The target is a polyketide cyclase from Youngiibacter.

Target sequence: MHINKKSLFIKATPEKIYAFARDPLKWGQWYANLSEIKLEKGDGGVGSVIHSMYNLFGMHVPTIVEVTEDLSSPELCRWAGLIKGNITGKQIFTYTARDGGTEVEIELEYTLPAGIIGRIADKLLIEKVKDNDLVHTLENLKVFCEG

Starting binder sequence: QSPLERAARRQAEFIRAAIPRGAELEELKLLKGIAAILIRLFAEDEDYEEIVELFKEVLRELEEEIEELEAQQ

Here is the predicted structure of the unmutated complex.
């Protein structure tokens, strides 16, 4: 099991950022290495089920996300999802009002499929790749929400 | 030598070992993809130039072996 946590300041209100980020049909535009988004159930609220394709080390890994938290307010927004299938885990986004903008934090807990683990000699490489992906994800979100 | 640099060098050794072990064409292609991703990852940081060059050499070795095996088919 691996845990990654990254944050970035975005110069926009929590509710503005969250309105964009919570829409599953937008995820492929900003979440690094994620594509082929399909809504199985719901529209993005709690109980929604979303299918996608995640590209990890050049391997295309089908993923399923079930939304478990979807909270919005002027000072704090929070999203949480359970990741199911070949990758399992939990992802939490927290959008906290700060002076002049929002601190956006991603916390990701996950377990990778054996085929990926068996080809990587050291878990530090996995952690580095995921850290890089989360940083790029936050930077993409910043570009979309500030520009 | 940082822990991440040691991990990268261990990964390069792991990939290289597949050639004398006689890994099949499909496995070599997967390892080539991993090497390419690691080149891009480490190229973002100038402190890892030696690691980038290491994986470029690994990539060349994989490409040579893949070419030889494809020529036999």
């Amino acid at each position: 099991m691996h845990i990654n946590k990254k944050s970035l300041f975005i110069k926009a209100t929590p509710e503005k950022i969250y309105a964009f980020a919570r829409d599953p049909l937008k995820w492929g535009q900003w979440y690094a290495n994620l594509s082929e988004i399909k809504l199985e159930k719901g529209d993005g609220g709690v109980g929604s089920v979303i299918h996608s394709m995640y590209n990890l080390f050049g391997m295309h890994v089908p993923t399923i996300v079930e939304v478990t938290e979807d909270l919005s307010s002027p000072e704090l927004c929070r999203w949480a999802g359970l990741i199911k299938g070949n990758i399992t885990g939990k992802q939490i986004f927290t959008y906290t009002a700060r002076d002049g903008g929002t601190e956006v934090e991603i916390e990701l807990e996950y377990t990778l499929p054996a085929g990926i683990i068996g080809r990587i000699a050291d878990k530090l490489l996995i952690e580095k790749v995921k850290d890089n992906d989360l940083v790029h994800t936050l930077e993409n979100l910043k570009v979309f929400c500030e520009g | 030598q940082s822990p991440l640099e040691r991990a990268a060098r261990r990964q390069a050794e792991f990939i290289r070992a597949a050639i004398p072990r006689g890994a099949e064409l499909e496995e070599l292609k997967l390892l080539k993809g991993i090497a390419a991703i690691l080149i891009r990852l480490f190229a973002e940081d100038e402190d890892y130039e030696e690691i980038v060059e290491l994986f470029k050499e690994v990539l060349r070795e994989l490409e040579e072996e893949i070419e030889e095996l494809e020529a036999q088919q």

Every structure and every change in binding described here is computed from modelled interfaces, not measured.

Problem: The starting design is our first reference. In its first helix, Gln11 hydrogen-bonds to the backbone of the target's Arg119 and Ala121 and rests against Ile120 and Leu125. Say we change Gln11 to His. Do we expect a gain, a loss, or no real change in binding?

Solution: A large predicted loss. His11 still touches Ile120 and Leu125, but the backbone hydrogen bonds disappear. A rigid ring probably cannot place its polar atoms where glutamine's flexible amide does.

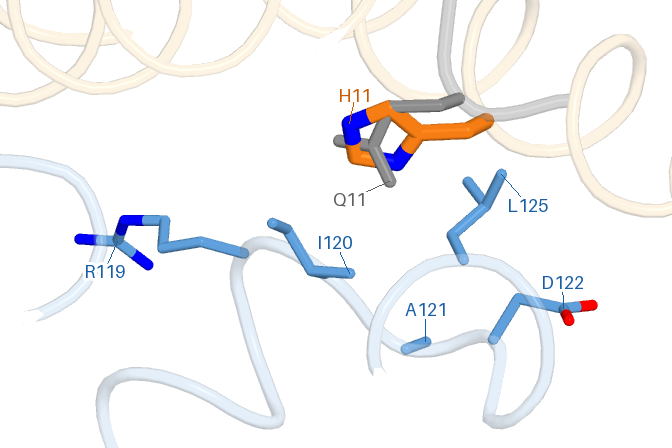
Gln11 to His beside target residues Arg119 to Asp122 and Leu125, with the old side chain gray, the new one orange and the target's residues blue. These views use one predicted model apiece and draw its polar contacts as dashes; only those that persist from model to model count as bonds in the text.

Problem: Ala8, also in the binder's first helix, only grazes the target's Leu125. For the Ala8 to Phe mutant, which way does predicted binding move?

Solution: Downward: modelled binding deteriorates. Phe8 reaches Leu125, but the binder's Phe42 trades Leu125 for the target's Lys128, and its Leu41 loses Lys128. The ring may be displacing existing packing rather than adding to it.

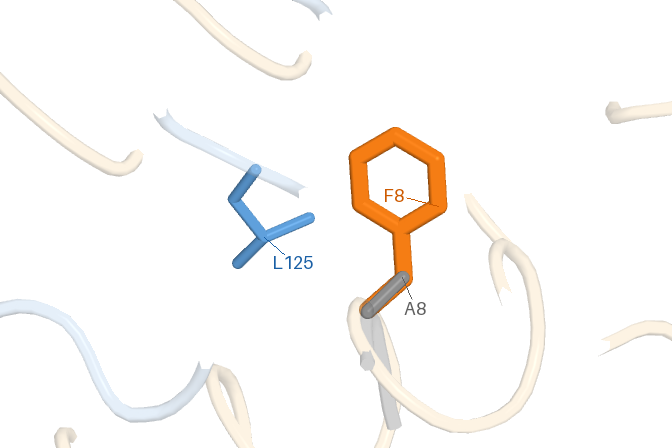
Ala8 to Phe, with the target's Leu125.

Problem: Return to the binder's Gln11 and its hydrogen bonds to the target's backbone. Is Gln11 to Glu predicted to strengthen the binder's hold?

Solution: No, predicted binding gets much weaker. Glu11 keeps the contacts with the target's Ile120 and Leu125 but loses the hydrogen bonds. Glutamate has nearly glutamine's shape, yet it is charged and cannot donate a hydrogen bond, which suggests that this site needs the neutral amide.

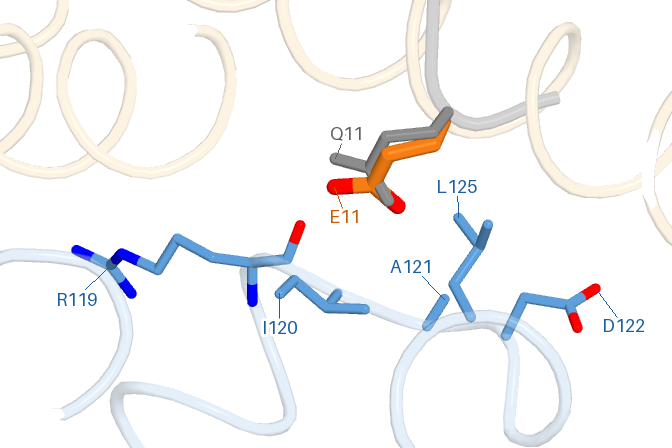
Gln11 to Glu, with the target's Arg119 to Asp122 and Leu125.

Problem: In the binder's second helix, Leu30 lies against the target's Arg119. Does Leu30 to Asp hurt predicted binding?

Solution: No, it helps in the model, and this mutant becomes the reference. Asp30 forms a salt bridge with Arg119 and also touches the target's Met59, as the binder's Ile34 now does. A short polar side chain likely suits the arginine's charged tip better than leucine can.

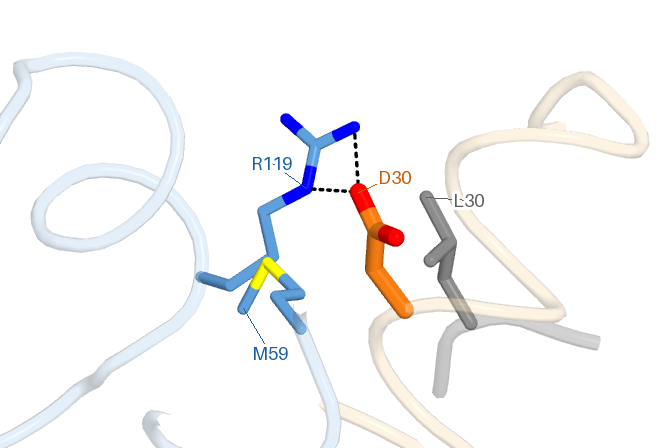
Leu30 to Asp, with the target's Met59 and Arg119.

Problem: Along the same binder helix, Leu31 touches the target's Arg119, and Leu41 touches its Lys128 and Asn132. Suppose we change Leu31 to Phe and Leu41 to Val. Is the prediction a gain, a loss, or no real change?

Solution: A predicted gain, so both edits join Asp30 in the reference. The new residues keep the old partners, and the binder's Phe42 gains contact with Lys128. An aromatic face may suit the arginine, or the smaller valine may let the helix settle closer, but we cannot credit either edit alone.

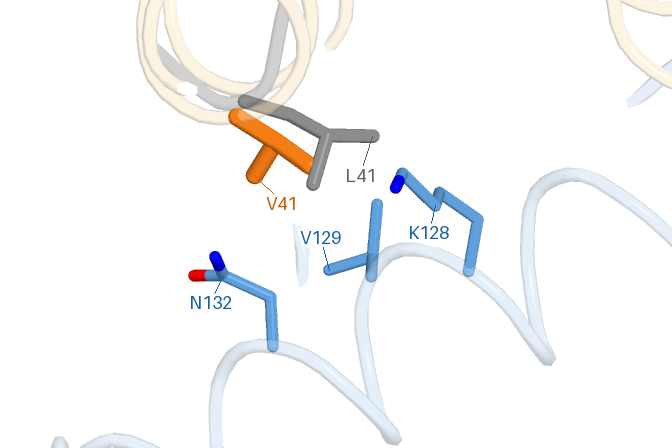
Leu41 to Val, with the target's Lys128, Val129 and Asn132.

Problem: The binder's Ala7 nestles against the target's Asp122, Leu124 and Leu125, while Glu44, in the second helix, hydrogen-bonds to the target's Asn132 and His136. With Ala7 to Met and Glu44 to Gln, what direction does computed binding take?

Solution: Steeply downward, by prediction. Met7 touches only Asp122, Gln44 bonds only to Asn132, and the binder's Arg10 loses its salt bridge to Asp122. Methionine may be too bulky for this spot, though the lost His136 bond could also be responsible.

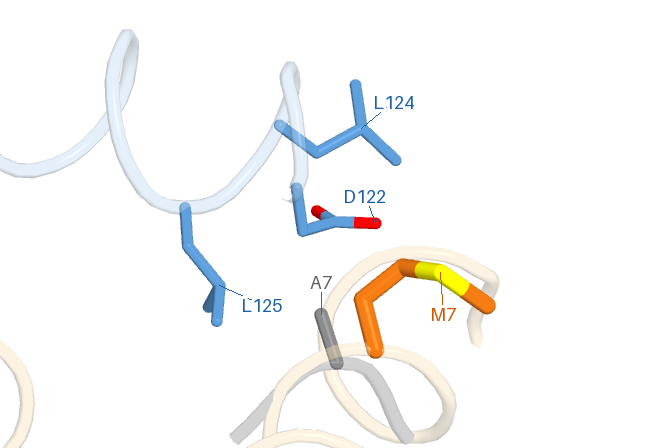
Ala7 to Met, with the target's Asp122, Leu124 and Leu125.

Problem: Arg6, in the binder's first helix, has no lasting contact with the target. Should we expect Arg6 to Lys to strengthen binding?

Solution: No, predicted binding stays roughly where it was, and we keep Arg6. Lysine does not engage the target either, and exchanging positive side chains outside the interface presumably changes little.

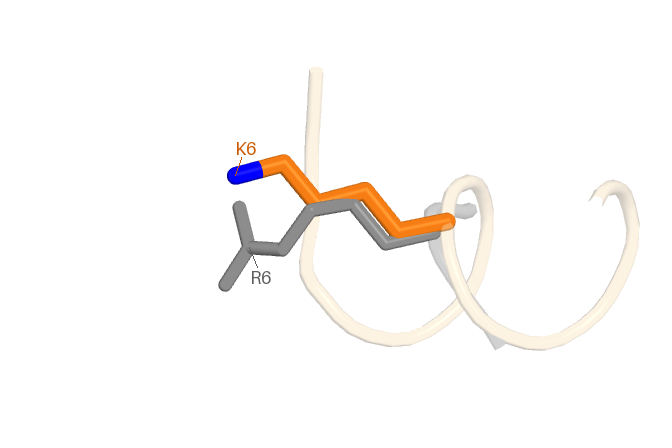
Arg6 to Lys, with no target residue near enough to be drawn.

Problem: The binder's Asp30 touches the target's Met59 and pairs with its Arg119. Does Asp30 to Trp hurt binding in the model?

Solution: Yes, predicted binding suffers badly. Trp30 lies against the target's Ile116 and Arg119, with no salt bridge. In the binder's other helix, Gln11 loses its bond to Ala121, and Ala7 leaves Leu124 and Leu125. The large ring seems to shift the whole binder.

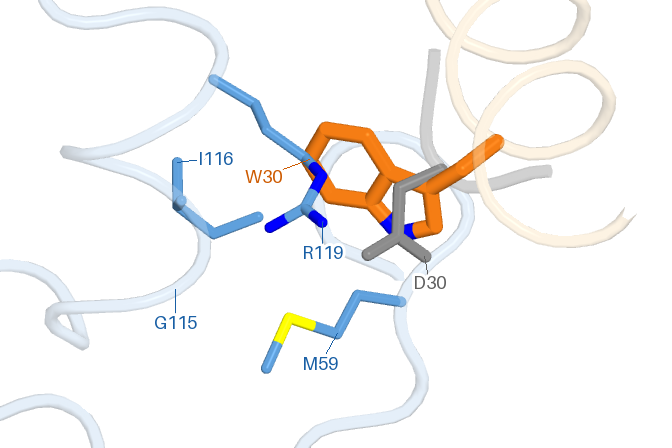
Asp30 to Trp, with the target's Met59, Gly115, Ile116 and Arg119.

Problem: Phe14, in the binder's first helix, meets the target's Arg119 and Ala121. Leu38, in the second, just brushes the target's Phe57, Leu125 and Val129. Say we introduce Phe14 to Trp and Leu38 to Tyr. Predicted gain, loss, or no real change?

Solution: No real change is predicted, and neither edit is kept. Trp14 spreads across Gly118 to Ala121, and Tyr38 makes fuller contact with Phe57, Leu125 and Val129. Both rings appear to fit, but more contact need not mean a better design.

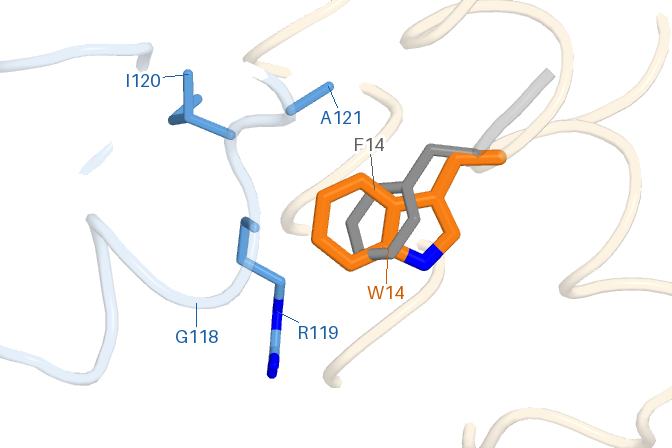
Phe14 to Trp, with the target's Gly118 to Ala121.

Problem: Consider the binder's Asp30 again, beside the target's Met59 and salt-bridged to Arg119. For Asp30 to Tyr, which way does modelled binding go?

Solution: Downward, with a large predicted loss. Tyr30 touches both residues but forms no salt bridge, and the binder's Ala7 again comes away from the target's Leu124 and Leu125. The resemblance to tryptophan suggests that a bulky ring here disturbs distant packing.

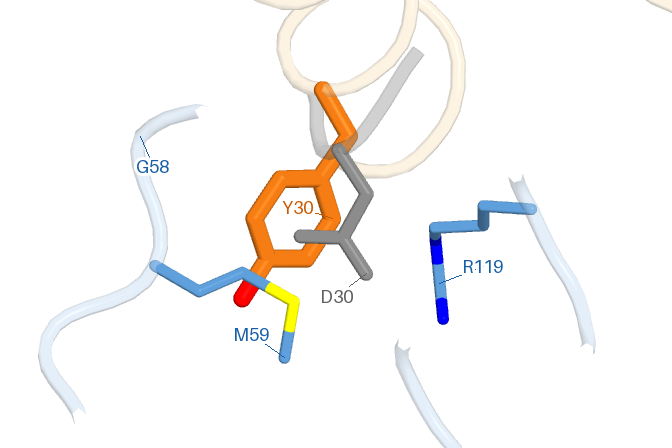
Asp30 to Tyr, with the target's Gly58, Met59 and Arg119.

Problem: The binder's Ala7 sits against the target's Asp122, Leu124 and Leu125, and Glu27, in the second helix, touches the target's Arg119. Do Ala7 to Gly and Glu27 to Lys together strengthen the predicted hold?

Solution: No, computed binding holds about level, and the reference stands. Gly7 only skims Asp122 and Leu125, while Lys27 brings a positive charge close to Arg119. Both look unfavorable, so the contacts do not explain this tolerance.

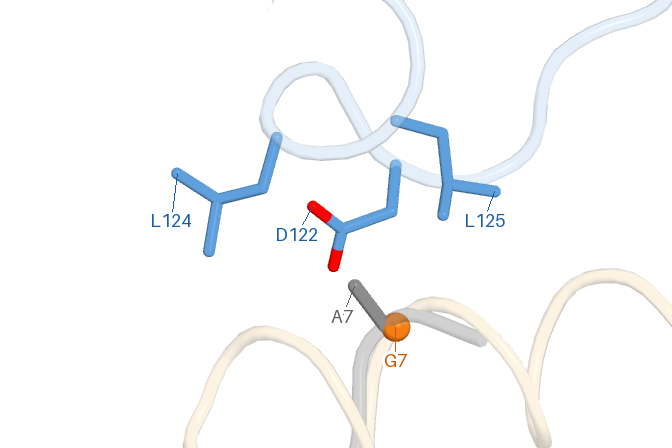
Ala7 to Gly, with the target's Asp122, Leu124 and Leu125.

Problem: Ile37, in the binder's second helix, rests on the target's hydrophobic Phe57 and Val129. Is Ile37 to Thr expected to hurt binding?

Solution: No, it is predicted to help, and Thr37 enters the reference. It keeps both contacts, and the binder's Arg40 gains a hydrogen bond to the target's Asn132. Threonine is branched like isoleucine but smaller, so it may preserve the packing while giving Arg40 room.

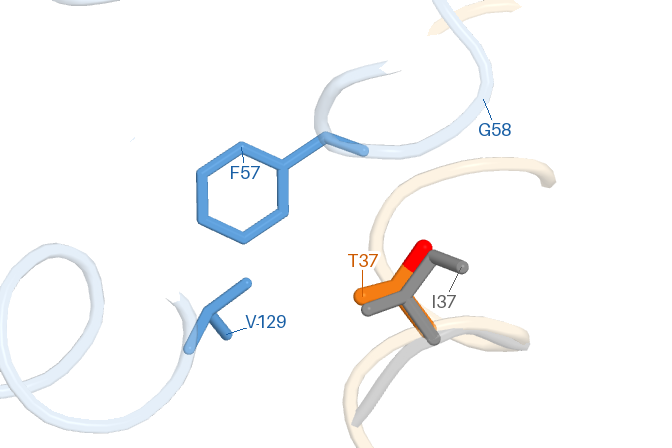
Ile37 to Thr, with the target's Phe57, Gly58 and Val129.

Problem: The binder's Asp30 still touches the target's Met59 and holds Arg119 in a salt bridge. Suppose we change Asp30 to Ser. Does the model give a gain, a loss, or no real change?

Solution: No real change in predicted binding, so Asp30 stays. Ser30 hydrogen-bonds to Arg119, and the binder's Glu26 takes over the salt bridge, although Arg40 loses its bond to the target's Asn132. Being small and polar seems to matter more at position 30 than being charged, at least with another acid nearby.

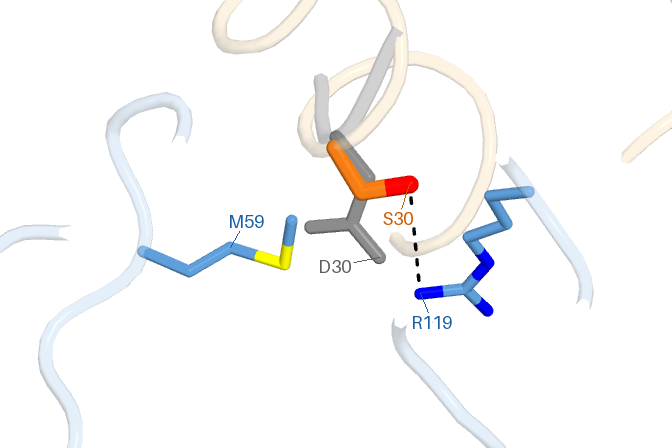
Asp30 to Ser, with the target's Met59 and Arg119.

Problem: The binder's Gln11 bonds to the backbone of the target's Arg119 and Ala121. Its Ile34 touches the target's Phe57, Met59, Arg119 and Ile120 and shares a backbone hydrogen bond with Phe57. For Gln11 to Glu with Ile34 to Thr, what is the predicted direction?

Solution: Sharply downward in the model. Glu11 again loses the backbone bonds. Thr34 adds a hydrogen bond to the backbone of Phe57 but gives up Met59, Arg119 and Ile120. Glu11 alone was very costly earlier and could account for this, so the effect of Thr34 remains uncertain.

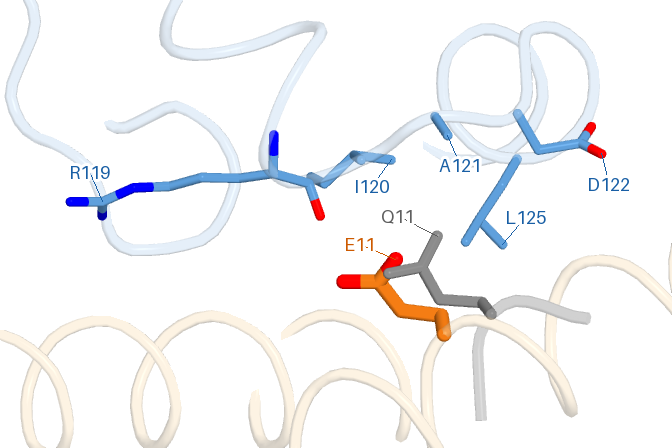
Gln11 to Glu, with the target's Arg119 to Asp122 and Leu125.

Problem: The binder's Ala8 is at the fringe of the target's Leu125, and its Phe31 lies against the target's Arg119. Would Ala8 to Tyr plus Phe31 to Asp strengthen modelled binding?

Solution: No, predicted binding gets weaker, even though Tyr8 reaches Leu125 and Asp31 forms a salt bridge with Arg119. The binder's Ala7 loses the target's Leu124, and its Phe14 loses Ala121. A ring at position 8 may be disruptive, as with phenylalanine, but removing the ring at 31 could also contribute.

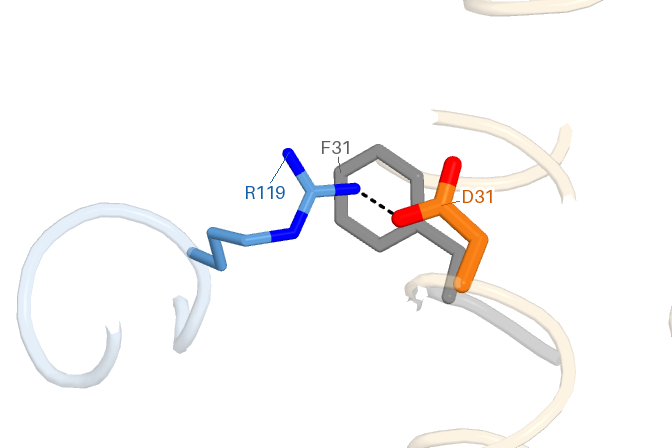
Phe31 to Asp, with the target's Arg119.

Problem: Arg10, in the binder's first helix, forms a salt bridge with the target's Asp122. Does Arg10 to Gln hurt computed binding?

Solution: No, predicted binding is essentially unchanged, and the edit is not adopted. Gln10 makes only glancing contact with the target's Ala121 and Asp122. The bridge apparently contributes little, perhaps because water competes for both charges.

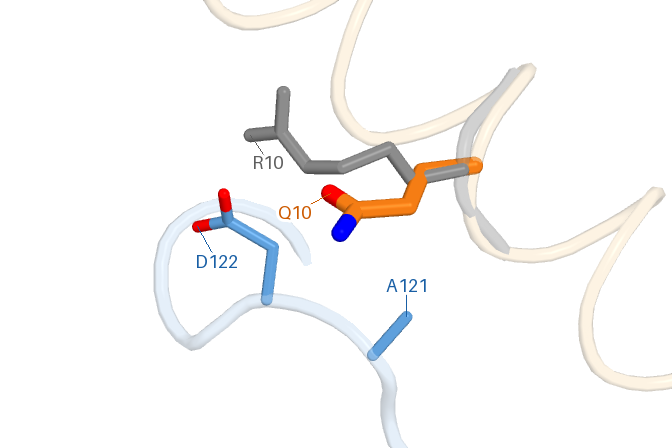
Arg10 to Gln, with the target's Ala121 and Asp122.

Problem: The binder's Phe31 leans on the target's Arg119. Say we change Phe31 to Tyr. Should we expect a gain, a loss, or no real change?

Solution: No real change is predicted, and Phe31 remains. Tyr31 meets Arg119 as before, so the ring probably supplies the contact while the hydroxyl adds little.

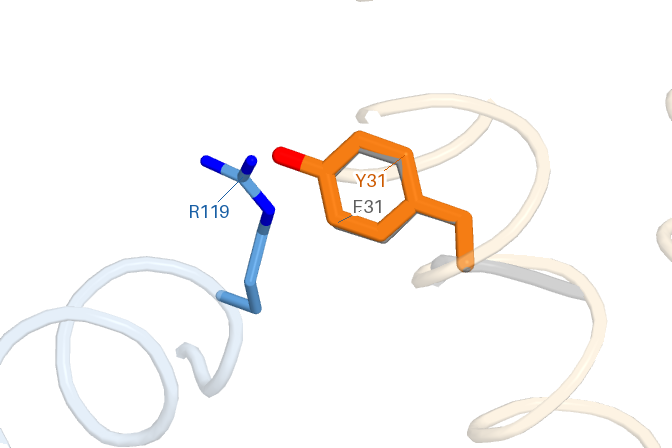
Phe31 to Tyr, with the target's Arg119.

Problem: The binder's Ala8 lightly touches the target's Leu125, and its Phe14 contacts the target's Arg119 and Ala121. With Ala8 to Met and Phe14 to Leu, which way does predicted binding move?

Solution: Neither way appreciably in the model, so the reference is unchanged. Met8 settles against Leu125, while Leu14 keeps Ala121 and loses Arg119. Flexible methionine may fit at position 8 more easily than a ring, or the two edits may offset each other.

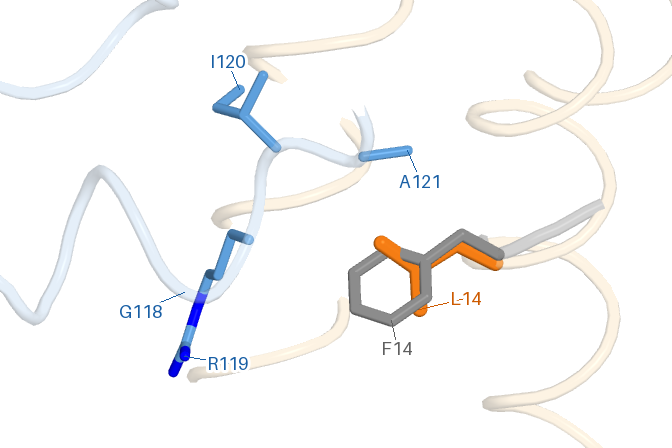
Phe14 to Leu, with the target's Gly118 to Ala121.

The best design overall carries Leu30 to Asp, Leu31 to Phe, Ile37 to Thr and Leu41 to Val, all in the binder's second helix. Its interface is modelled with confidence, and it is predicted to bind far better than the starting design.

Final binder sequence: QSPLERAARRQAEFIRAAIPRGAELEELKDFKGIAATLIRVFAEDEDYEEIVELFKEVLRELEEEIEELEAQQ

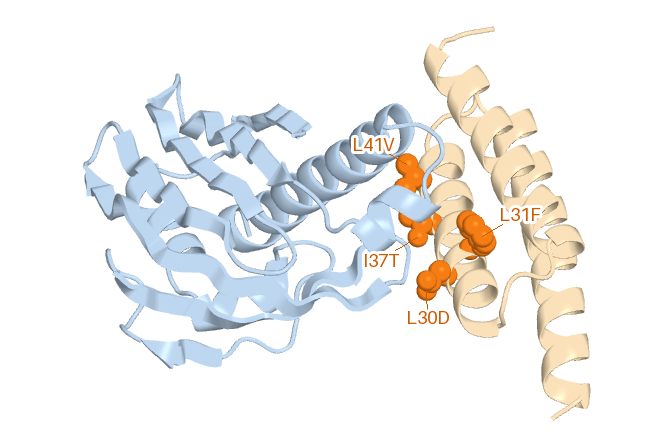
The final complex, with the target pale blue, the binder pale orange and the side chains that differ from the start as orange spheres.

What does this target want from a binder? Above all, the predictions favor glutamine at binder position 11, bonding to the backbone of the target's Arg119 and Ala121, and a small polar residue, Asp or Ser, at position 30 beside Arg119. They also favor Thr37 against the target's Phe57 and Val129, and the pairing of an aromatic residue at 31 with Val41, which meets the target's Lys128 and Asn132. The binder's Ile34, a small residue at 7 and Glu44 are worth retaining, though they were changed only in paired edits. Binder positions 6, 10, 14 and 27 appear more forgiving.

The predictions argue against His or Glu at 11, bulky rings at 30 and probably rings at 8. An added contact or salt bridge is no guarantee of a predicted gain, particularly when existing packing shifts to accommodate it.